Biochemist: How does a binder grip a helical surface where greasy side chains lie among charged ones, covering the former without stranding the latter? The target is the flagellar secretion chaperone FliS from an unclassified Acidobacteriota bacterium: MVHASRAAQHYVQTQVRSSSPLELVVMLYDGAIRSVTTALDAMARGDIRTRRDAISKALAIVGELQGTLNMERGGEIAERLDALYTWMTDSIVEATVKQDPKPLEDVRRILDVLRDGWQQIAARPVPEPVA

The starting nanobody, numbered sequentially along its chain, is: QVQLQESGGGLVQAGGSLRLSCAASGRISRTVSMGWFRQAPGKEREFVAAIILLIGATNYADSVKGRFTISRDNAKNTVYLQMNSLKPEDTAVYYCAASRGRPSEESADYWGQGTQVTVSS

A model of the two together, with the target as the first chain:
């Protein structure tokens, strides 16, 4: 049953309203990492349906991340990310076609590195207002 | 356009070691992996080793596993191939390669000029 108190529910709403765009990106990375991890587990045990659904979700999240890149203002960083997201999409598909976990493991490692970078930026203290 | 400059080739006795270097310059922002291929006289070019630049994940041809090590220095946009326990069969021109491609593909978008490695018996 619901374990949330009014205080806990208010806390969740406050967290959503105070989330920065960078924190939303980190949440998408978490979702992609979970989806890839689920796909790897499903591959190891031969669970075709779970693997298919997890792969579809991972592809959708990577596509969303790529589609929201600011290529006009993002410069070299946007170019690097765009290339990495394309590479991830291709590698996820290849892992499925060849039934090979290594491309998926590499994708997860790349997502981890990028997530840690975004998370460090998102966790930076908010500057104090000047009176 | 990516430019690749190899160095470190030469003549060495069987059992010896060499370290190859490859410096990348130009528009490298889209390069995901770098690696080495080799071509012996009268043979097709073959994959040797590759590295995913961001994470350092490596892949090796079976013939060199345990003897060769690929590494990178991202600050210098350089990859290295440490070749130990060299055999006469390792004699070839070694080419640096750079790619946007997946680690499981044999394609490369850019190639260096090659550096000769000769292993005497």
């Amino acid at each position: 049953m619901v374990h949330a108190s009014r205080a806990a529910q208010h806390y969740v709403q406050t967290q959503v309203r105070s989330s920065s765009p960078l924190e939303l990106v980190v949440m998408l990375y978490d979702g992609a990492i979970r989806s890839v991890t689920t796909a790897l587990d499903a591959m190891a045990r031969g669970d075709i349906r779970t693997r298919r659904d997890a792969i579809s979700k991972a592809l959708a999240i990577v596509g969303e991340l790529q589609g929201t890149l600011n290529m006009e203002r993002g410069g070299e960083i946007a170019e690097r990310l765009d290339a990495l997201y394309t590479w991830m999409t291709d590698s996820i598909v290849e892992a499925t076609v060849k039934q090979d976990p290594k491309p998926l493991e590499d994708v997860r490692r790349i997502l981890d590195v990028l997530r840690d970078g975004w998370q460090q930026i998102a966790a930076r203290p908010v500057p104090e207002p000047v009176a | 356009q990516v430019q690749l400059q190899e160095s470190g080739g030469g003549l060495v006795q069987a059992g010896g070691s060499l370290r190859l270097s490859c410096a990348a310059s130009g528009r490298i922002s889209r390069t995901v992996s770098m690696g080495w291929f080799r071509q012996a006289p009268g043979k097709e070019r073959e994959f040797v080793a590759a590295i995913i630049l961001l994470i350092g994940a490596t892949n090796y041809a079976d013939s060199v596993k345990g003897r060769f090590t690929i590494s990178r220095d991202n600050a210098k946009n350089t990859v290295y191939l440490q070749m130990n326990s060299l055999k006469p069969e390792d004699t070839a021109v070694y080419y640096c390669a750079a790619s946007r491609g997946r680690p499981s593909e044999e394609s490369a978008d850019y190639w260096g000029q090659g550096t000769q490695v000769t292993v005497s018996s």

Structural biologist: None of these binders has been made or assayed; structures and outcomes alike are predictions. Initially, the binder's V32, I52, L54 and I55 cover a hydrophobic patch that includes target L84, W87 and I110. Around it, binder R30 pairs with target D82, and binder R102 with target E94. Each step alters the template, meaning the best design so far.

Biochemist: Is I55->V + S104->R predicted to be the better binder?

Structural biologist: No, predicted worse. In CDR2, I55 lies against target D106, R109 and I110, with a backbone hydrogen bond to R109. The shorter valine touches only target I110 and V113, while position 104 in CDR3 finds no steady partner either way. The lost contacts may matter in this setting.

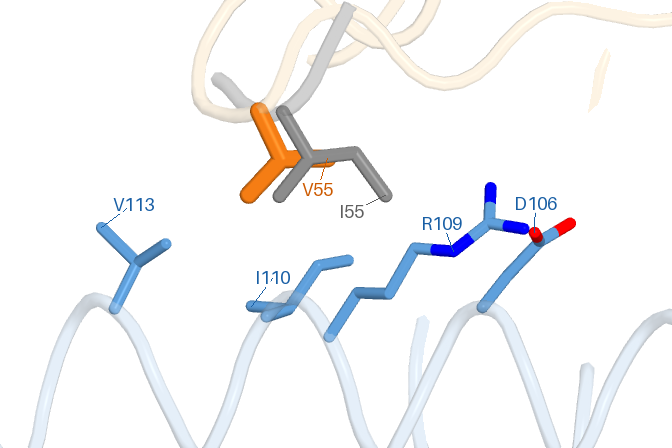
I55->V near target D106, R109, I110 and V113, with the old side chain gray, the new orange and target residues blue. Each close-up shows one of several predicted models, with close polar atoms joined by dashes; the text follows the consensus of the predictions, so the two can differ.

Biochemist: How should S29->G + I52->F + S104->D rank against the template?

Structural biologist: Far below it, with no reliable predicted pose. Glycine removes the CDR1 serine that hydrogen-bonds to target E79, and phenylalanine may crowd the spot where I52 meets target W87 and D106. Both explanations are conjecture.

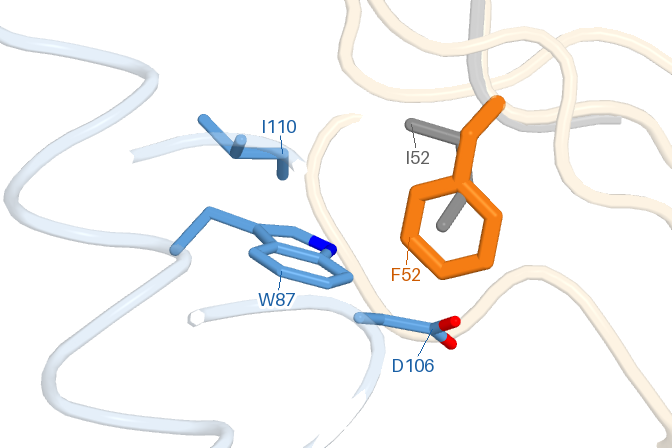
I52->F laid onto the earlier pose, beside target W87, D106 and I110.

Biochemist: Would I28->T + A57->D + S104->R be expected to bind less well than the template?

Structural biologist: Yes, it is predicted to bind far less well. D57 in CDR2 gains a salt bridge to target R109, T28 grazes the target, and R104 stays unengaged. However, binder L54 loses target L84 and I110. That lost hydrophobic packing may outweigh the new charge pair, though no single replacement can be blamed.

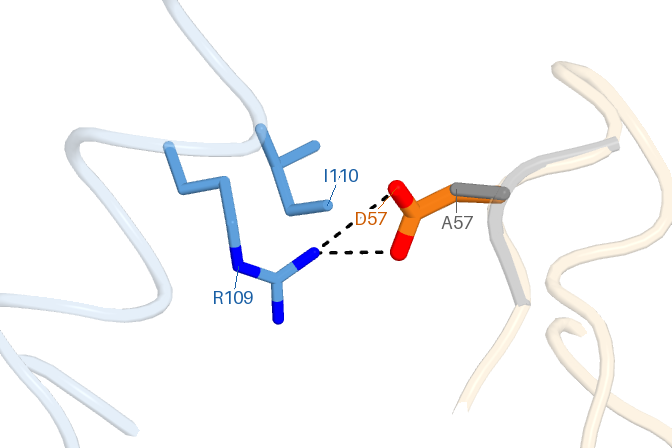
A57->D with target R109 and I110, the old binder laid onto the new pose.

Biochemist: Would I28->T + S107->N + A108->I compromise the binder's predicted hold?

Structural biologist: Unlikely; the hold is predicted to tighten, and this becomes the template. T28 in CDR1 brushes target R80, where isoleucine had no lasting contact. Neither CDR3 position engages the target before or after, so the contacts leave the gain unexplained.

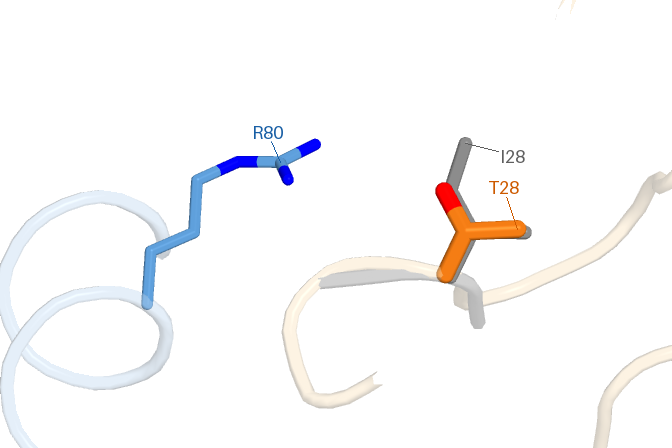
I28->T beside target R80.

Biochemist: In which direction does I55->V + P103->F + S104->R push binding?

Structural biologist: Upward, by prediction, and all three are kept. V55 trades target D106 and R109 for V113 and L114 while retaining I110, a fully hydrophobic setting that suits valine. R104 now forms a salt bridge with target E94, despite the target's positive K98 nearby. Those two replacements fared worse in the first step, so F103, which makes no steady contact, or the newer template may change how the loops sit.

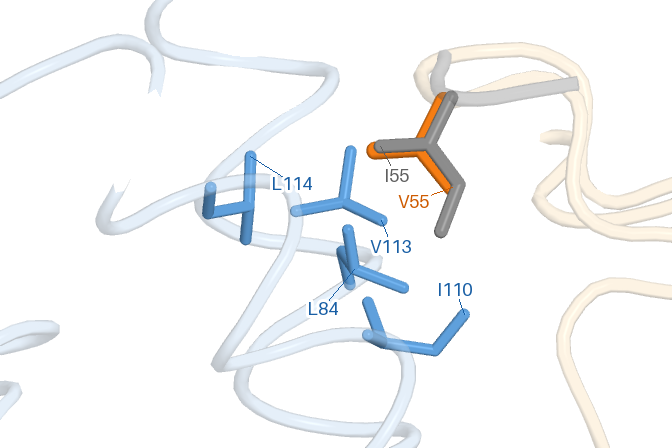
I55->V with target L84, I110, V113 and L114, the old binder laid onto the new pose.

Biochemist: Is L53->F + G101->K predicted to make a better binder?

Structural biologist: No, predicted comparable, so the template stays. F53 in CDR2 rests against target R80, which leucine only skims, and K101 in CDR3 turns a faint contact with target W87 into a backbone hydrogen bond. Extra contacts need not bring a net gain.

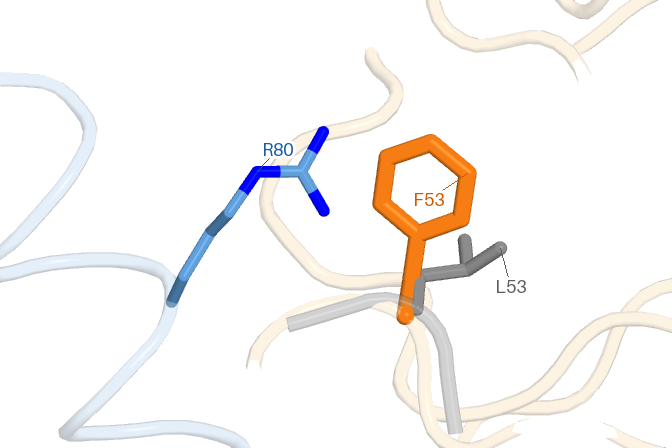
L53->F beside target R80.

Biochemist: Where does R30->Y + L54->W + G101->I rank?

Structural biologist: Far below the template in predicted binding. Tyrosine cannot replace the salt bridge from CDR1's R30 to target D82. W54 keeps target R80 but loses L81, and neighboring binder V55 loses target L114, suggesting that the bulky indole fits poorly. I101 reaches target D90, evidently without compensating.

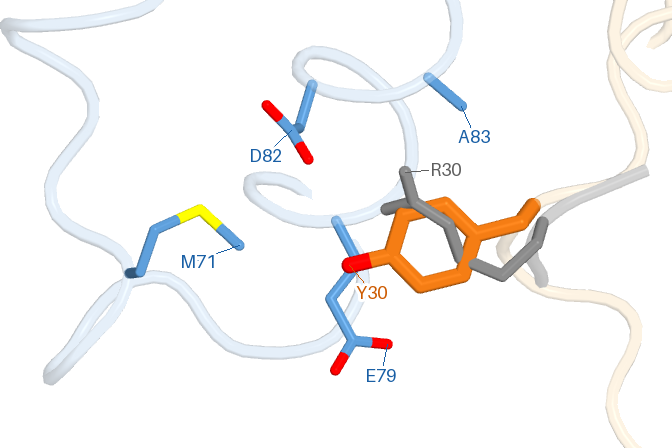
R30->Y among target M71, E79, D82 and A83.

Biochemist: Is T31->R + N59->D + G101->H expected to bind less well?

Structural biologist: Yes, weaker binding is predicted. D59 gains a salt bridge to target K102, and H101 a backbone hydrogen bond to target W87. But CDR1 loosens: R31 has no steady partner, S29 packs less against target E79, and R30 loses target E79 and A83. Those losses may dominate.

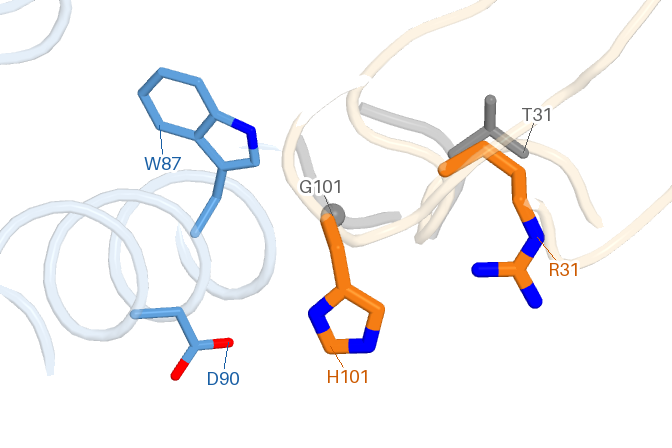
G101->H and T31->R, with target W87 and D90.

Biochemist: Is S29->G + L53->K + R104->L likely to loosen the hold?

Structural biologist: Yes, severely, in the prediction. Glycine gives up the hydrogen bond to target E79, leucine gives up the salt bridge to target E94, and K53 loses a light touch on target R80. The pose shifts, perhaps because polar anchors in two loops vanish together.

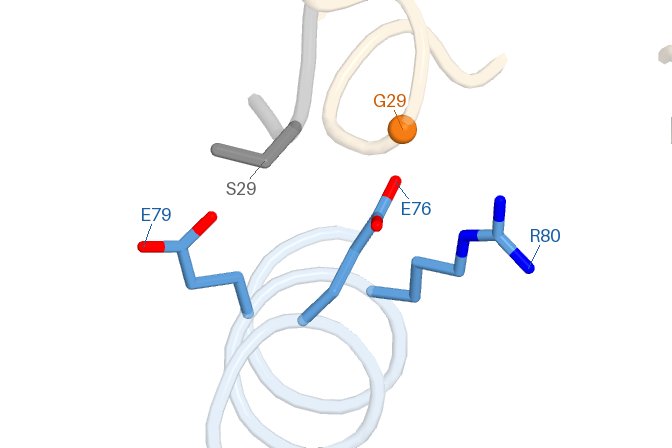
S29->G near target E76, E79 and R80.

Biochemist: Which way does V32->L + L53->F + N59->V move binding?

Structural biologist: Sharply downward, with no dependable computed pose. V32 in CDR1 nestles against target A83, L84 and W87, where a longer leucine may not fit. F53 was tolerated earlier and N59 hardly meets the target, which makes L32 the main suspect, though it is not isolated.

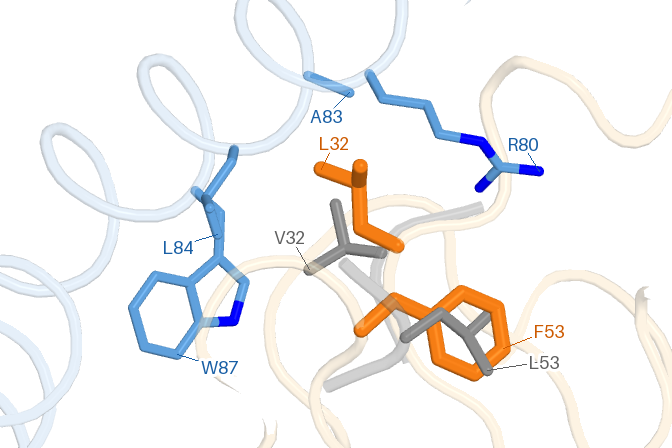
V32->L and L53->F laid onto the earlier pose, with target R80, A83, L84 and W87.

Biochemist: Is R27->T + V32->L + V55->L predicted to improve on the template?

Structural biologist: No, predicted far worse, again without a trustworthy pose. The recurrence of L32 supports a size limit there. Yet this variant also removes R27's salt bridge to target E79 and enlarges the side chain facing target I110, V113 and L114.

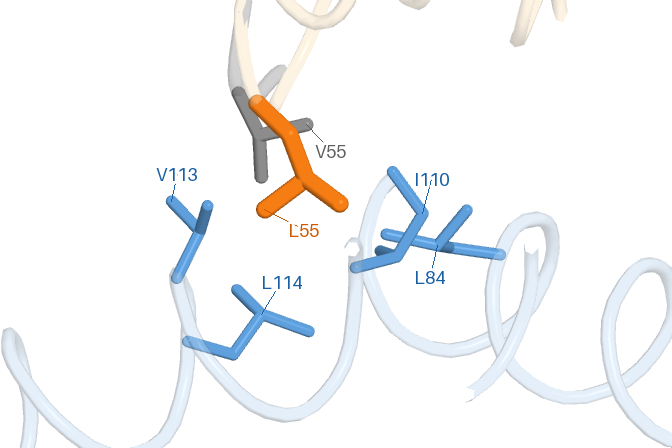
V55->L laid onto the earlier pose, with target L84, I110, V113 and L114.

Biochemist: How should R30->E + T31->V + L54->F be ranked?

Structural biologist: Below the template, by prediction. F54 extends leucine's contacts with target R80 and L81 to I77, L84 and L114, while position 31 still only grazes the target. E30, however, loses the salt bridge to target D82 and the hydrogen bond to E79's backbone. Reversing a charge beside this acidic edge may cost more than the ring gains.

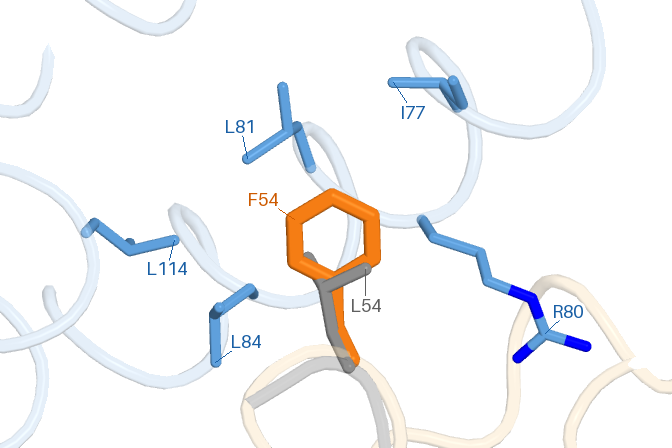
L54->F among target I77, R80, L81, L84 and L114.

Biochemist: Would S29->G + L54->V + V55->L be expected to bind more poorly?

Structural biologist: Yes, far poorer binding is expected. The hydrogen bond from S29 to target E79 disappears. V54 leaves target R80 and L81 for I110, and L55 gains target R109 but loses L114. Swapping these neighbors preserves the loop's hydrophobicity, so shape may matter, alongside the missing serine.

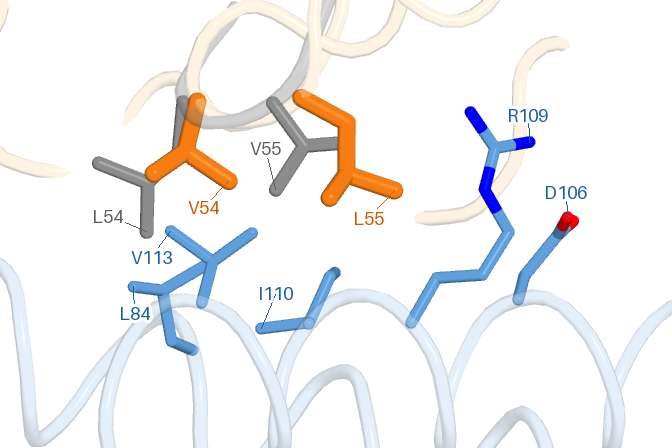
V55->L and L54->V with target L84, D106, R109, I110 and V113, the old binder laid onto the new pose.

Biochemist: In which direction does A57->D + S99->T push binding?

Structural biologist: Upward in the prediction, and both join the template. Where alanine scarcely reaches target R109 and I110, aspartate lies against both and forms a salt bridge with R109. Binder I52 also picks up target I110, while T99 in CDR3 makes no steady contact. The charge pair is the plausible source, although it did not rescue the third step's combination.

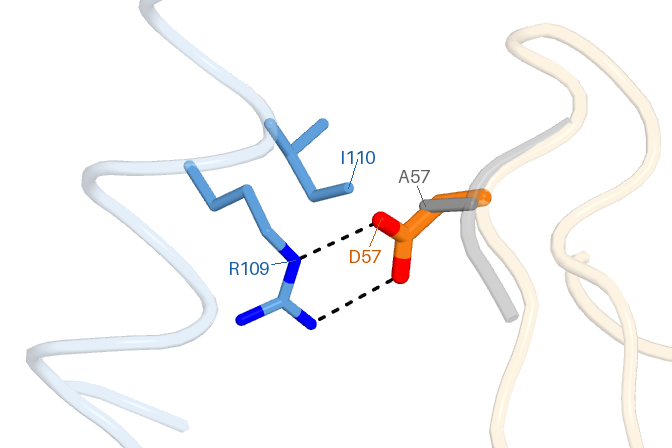
A57->D beside target R109 and I110.

Biochemist: Would R30->T + R102->V compromise the predicted hold?

Structural biologist: Yes, a large loss is predicted. In this template, CDR3's R102 stretches along target W87, S91 and P103 and pairs with target D106. Valine has neither that reach nor that charge, and makes only glancing contacts. Binder position 30 merely brushes target A83 before and after, so losing R102 probably matters more.

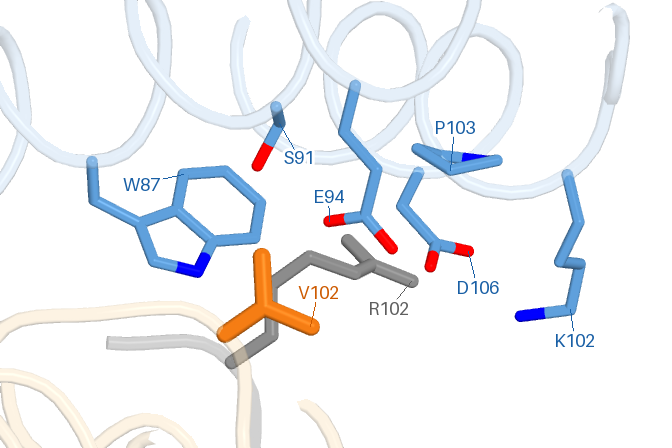
R102->V among target W87, S91, E94, K102, P103 and D106.

Biochemist: Is I52->M + D57->V + R102->H predicted to be the better binder?

Structural biologist: No, predicted worse. M52 keeps target W87 and I110, V57 keeps I110, and H102 preserves arginine's packing while hydrogen-bonding to target S91. But the salt bridges to target R109 and D106 are gone, and binder V32 loses target L84. Packing alone seems an incomplete substitute for charge pairing.

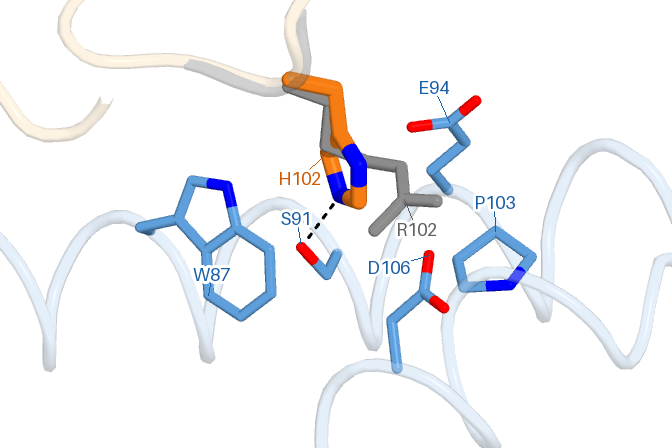
R102->H with target W87, S91, E94, P103 and D106, the old binder laid onto the new pose.

Biochemist: Where does T28->N + I52->Y + L53->E stand against the template?

Structural biologist: Below it, as modelled. N28 retains the hydrogen bonds that T28 now makes to target R80, Y52 still meets target W87 and I110, and E53 remains peripheral. These contacts explain little. The cost may be indirect, since binder R102 loses target W87 and binder R72 approaches the like-charged target R80.

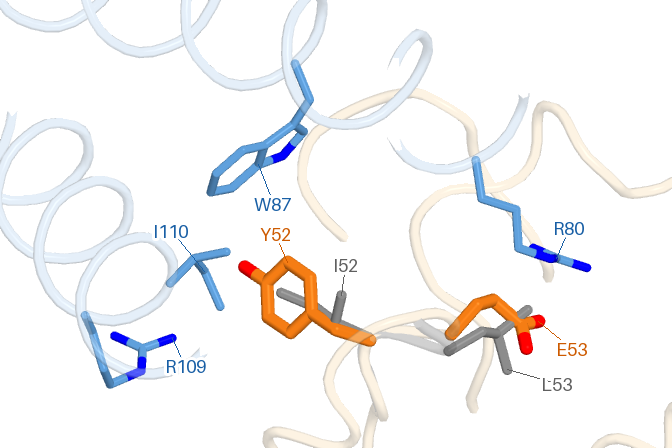
I52->Y and L53->E with target R80, W87, R109 and I110, the old binder laid onto the new pose.

Biochemist: Would V55->I + D57->P + R104->S be expected to bind less well?

Structural biologist: Yes, its predicted binding is weaker. I55 touches the same hydrophobic residues as valine, but P57 loses the salt bridge to target R109 and S104 the one to target E94. The missing charges are the likelier cause.

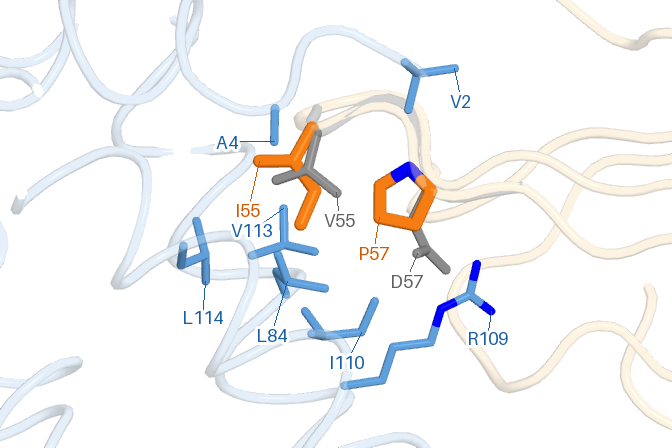
V55->I and D57->P with target residues including R109, I110, V113 and L114, the old binder laid onto the new pose.

Biochemist: Which design comes out best overall?

Structural biologist: The template carrying I28->T + I55->V + A57->D + S99->T + P103->F + S104->R + S107->N + A108->I. It is predicted to bind far better than the start, with a confidently modelled interface: QVQLQESGGGLVQAGGSLRLSCAASGRTSRTVSMGWFRQAPGKEREFVAAIILLVGDTNYADSVKGRFTISRDNAKNTVYLQMNSLKPEDTAVYYCAATRGRFREENIDYWGQGTQVTVSS

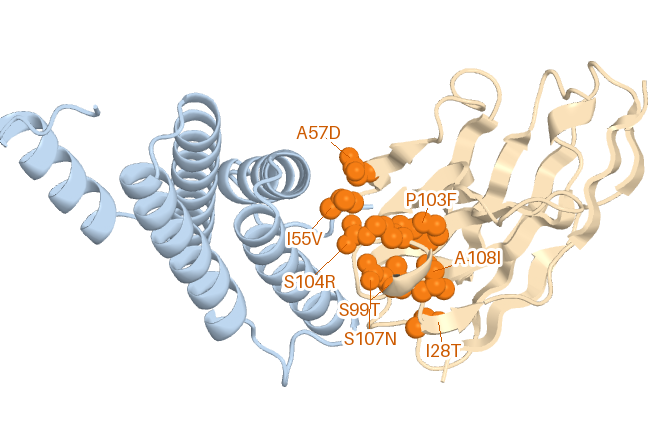
The final complex, target pale blue and binder pale orange, with side chains that differ from the start as orange spheres.

Biochemist: So what does this target want from a binder?

Structural biologist: The predictions favor a modestly sized aliphatic center: binder V32 on target A83, L84 and W87, I52 on W87 and I110, L54 on R80, L81 and L84, and V55 on I110, V113 and L114. Around it they favor complementary charges, with binder D57, R102 and R104 facing target R109, D106 and E94 respectively. Small polar CDR1 residues complete the edge, with T28 and the backbone of T31 hydrogen-bonding to target R80, and S29 to target E79.

They disfavor combinations that enlarge binder position 32, put aromatic rings at 52 or 54, place glycine at 29, replace R30, or strip away those salt bridges. Because the replacements come in groups, each preference is an inference, and the same side chain can fare differently as its neighbors change.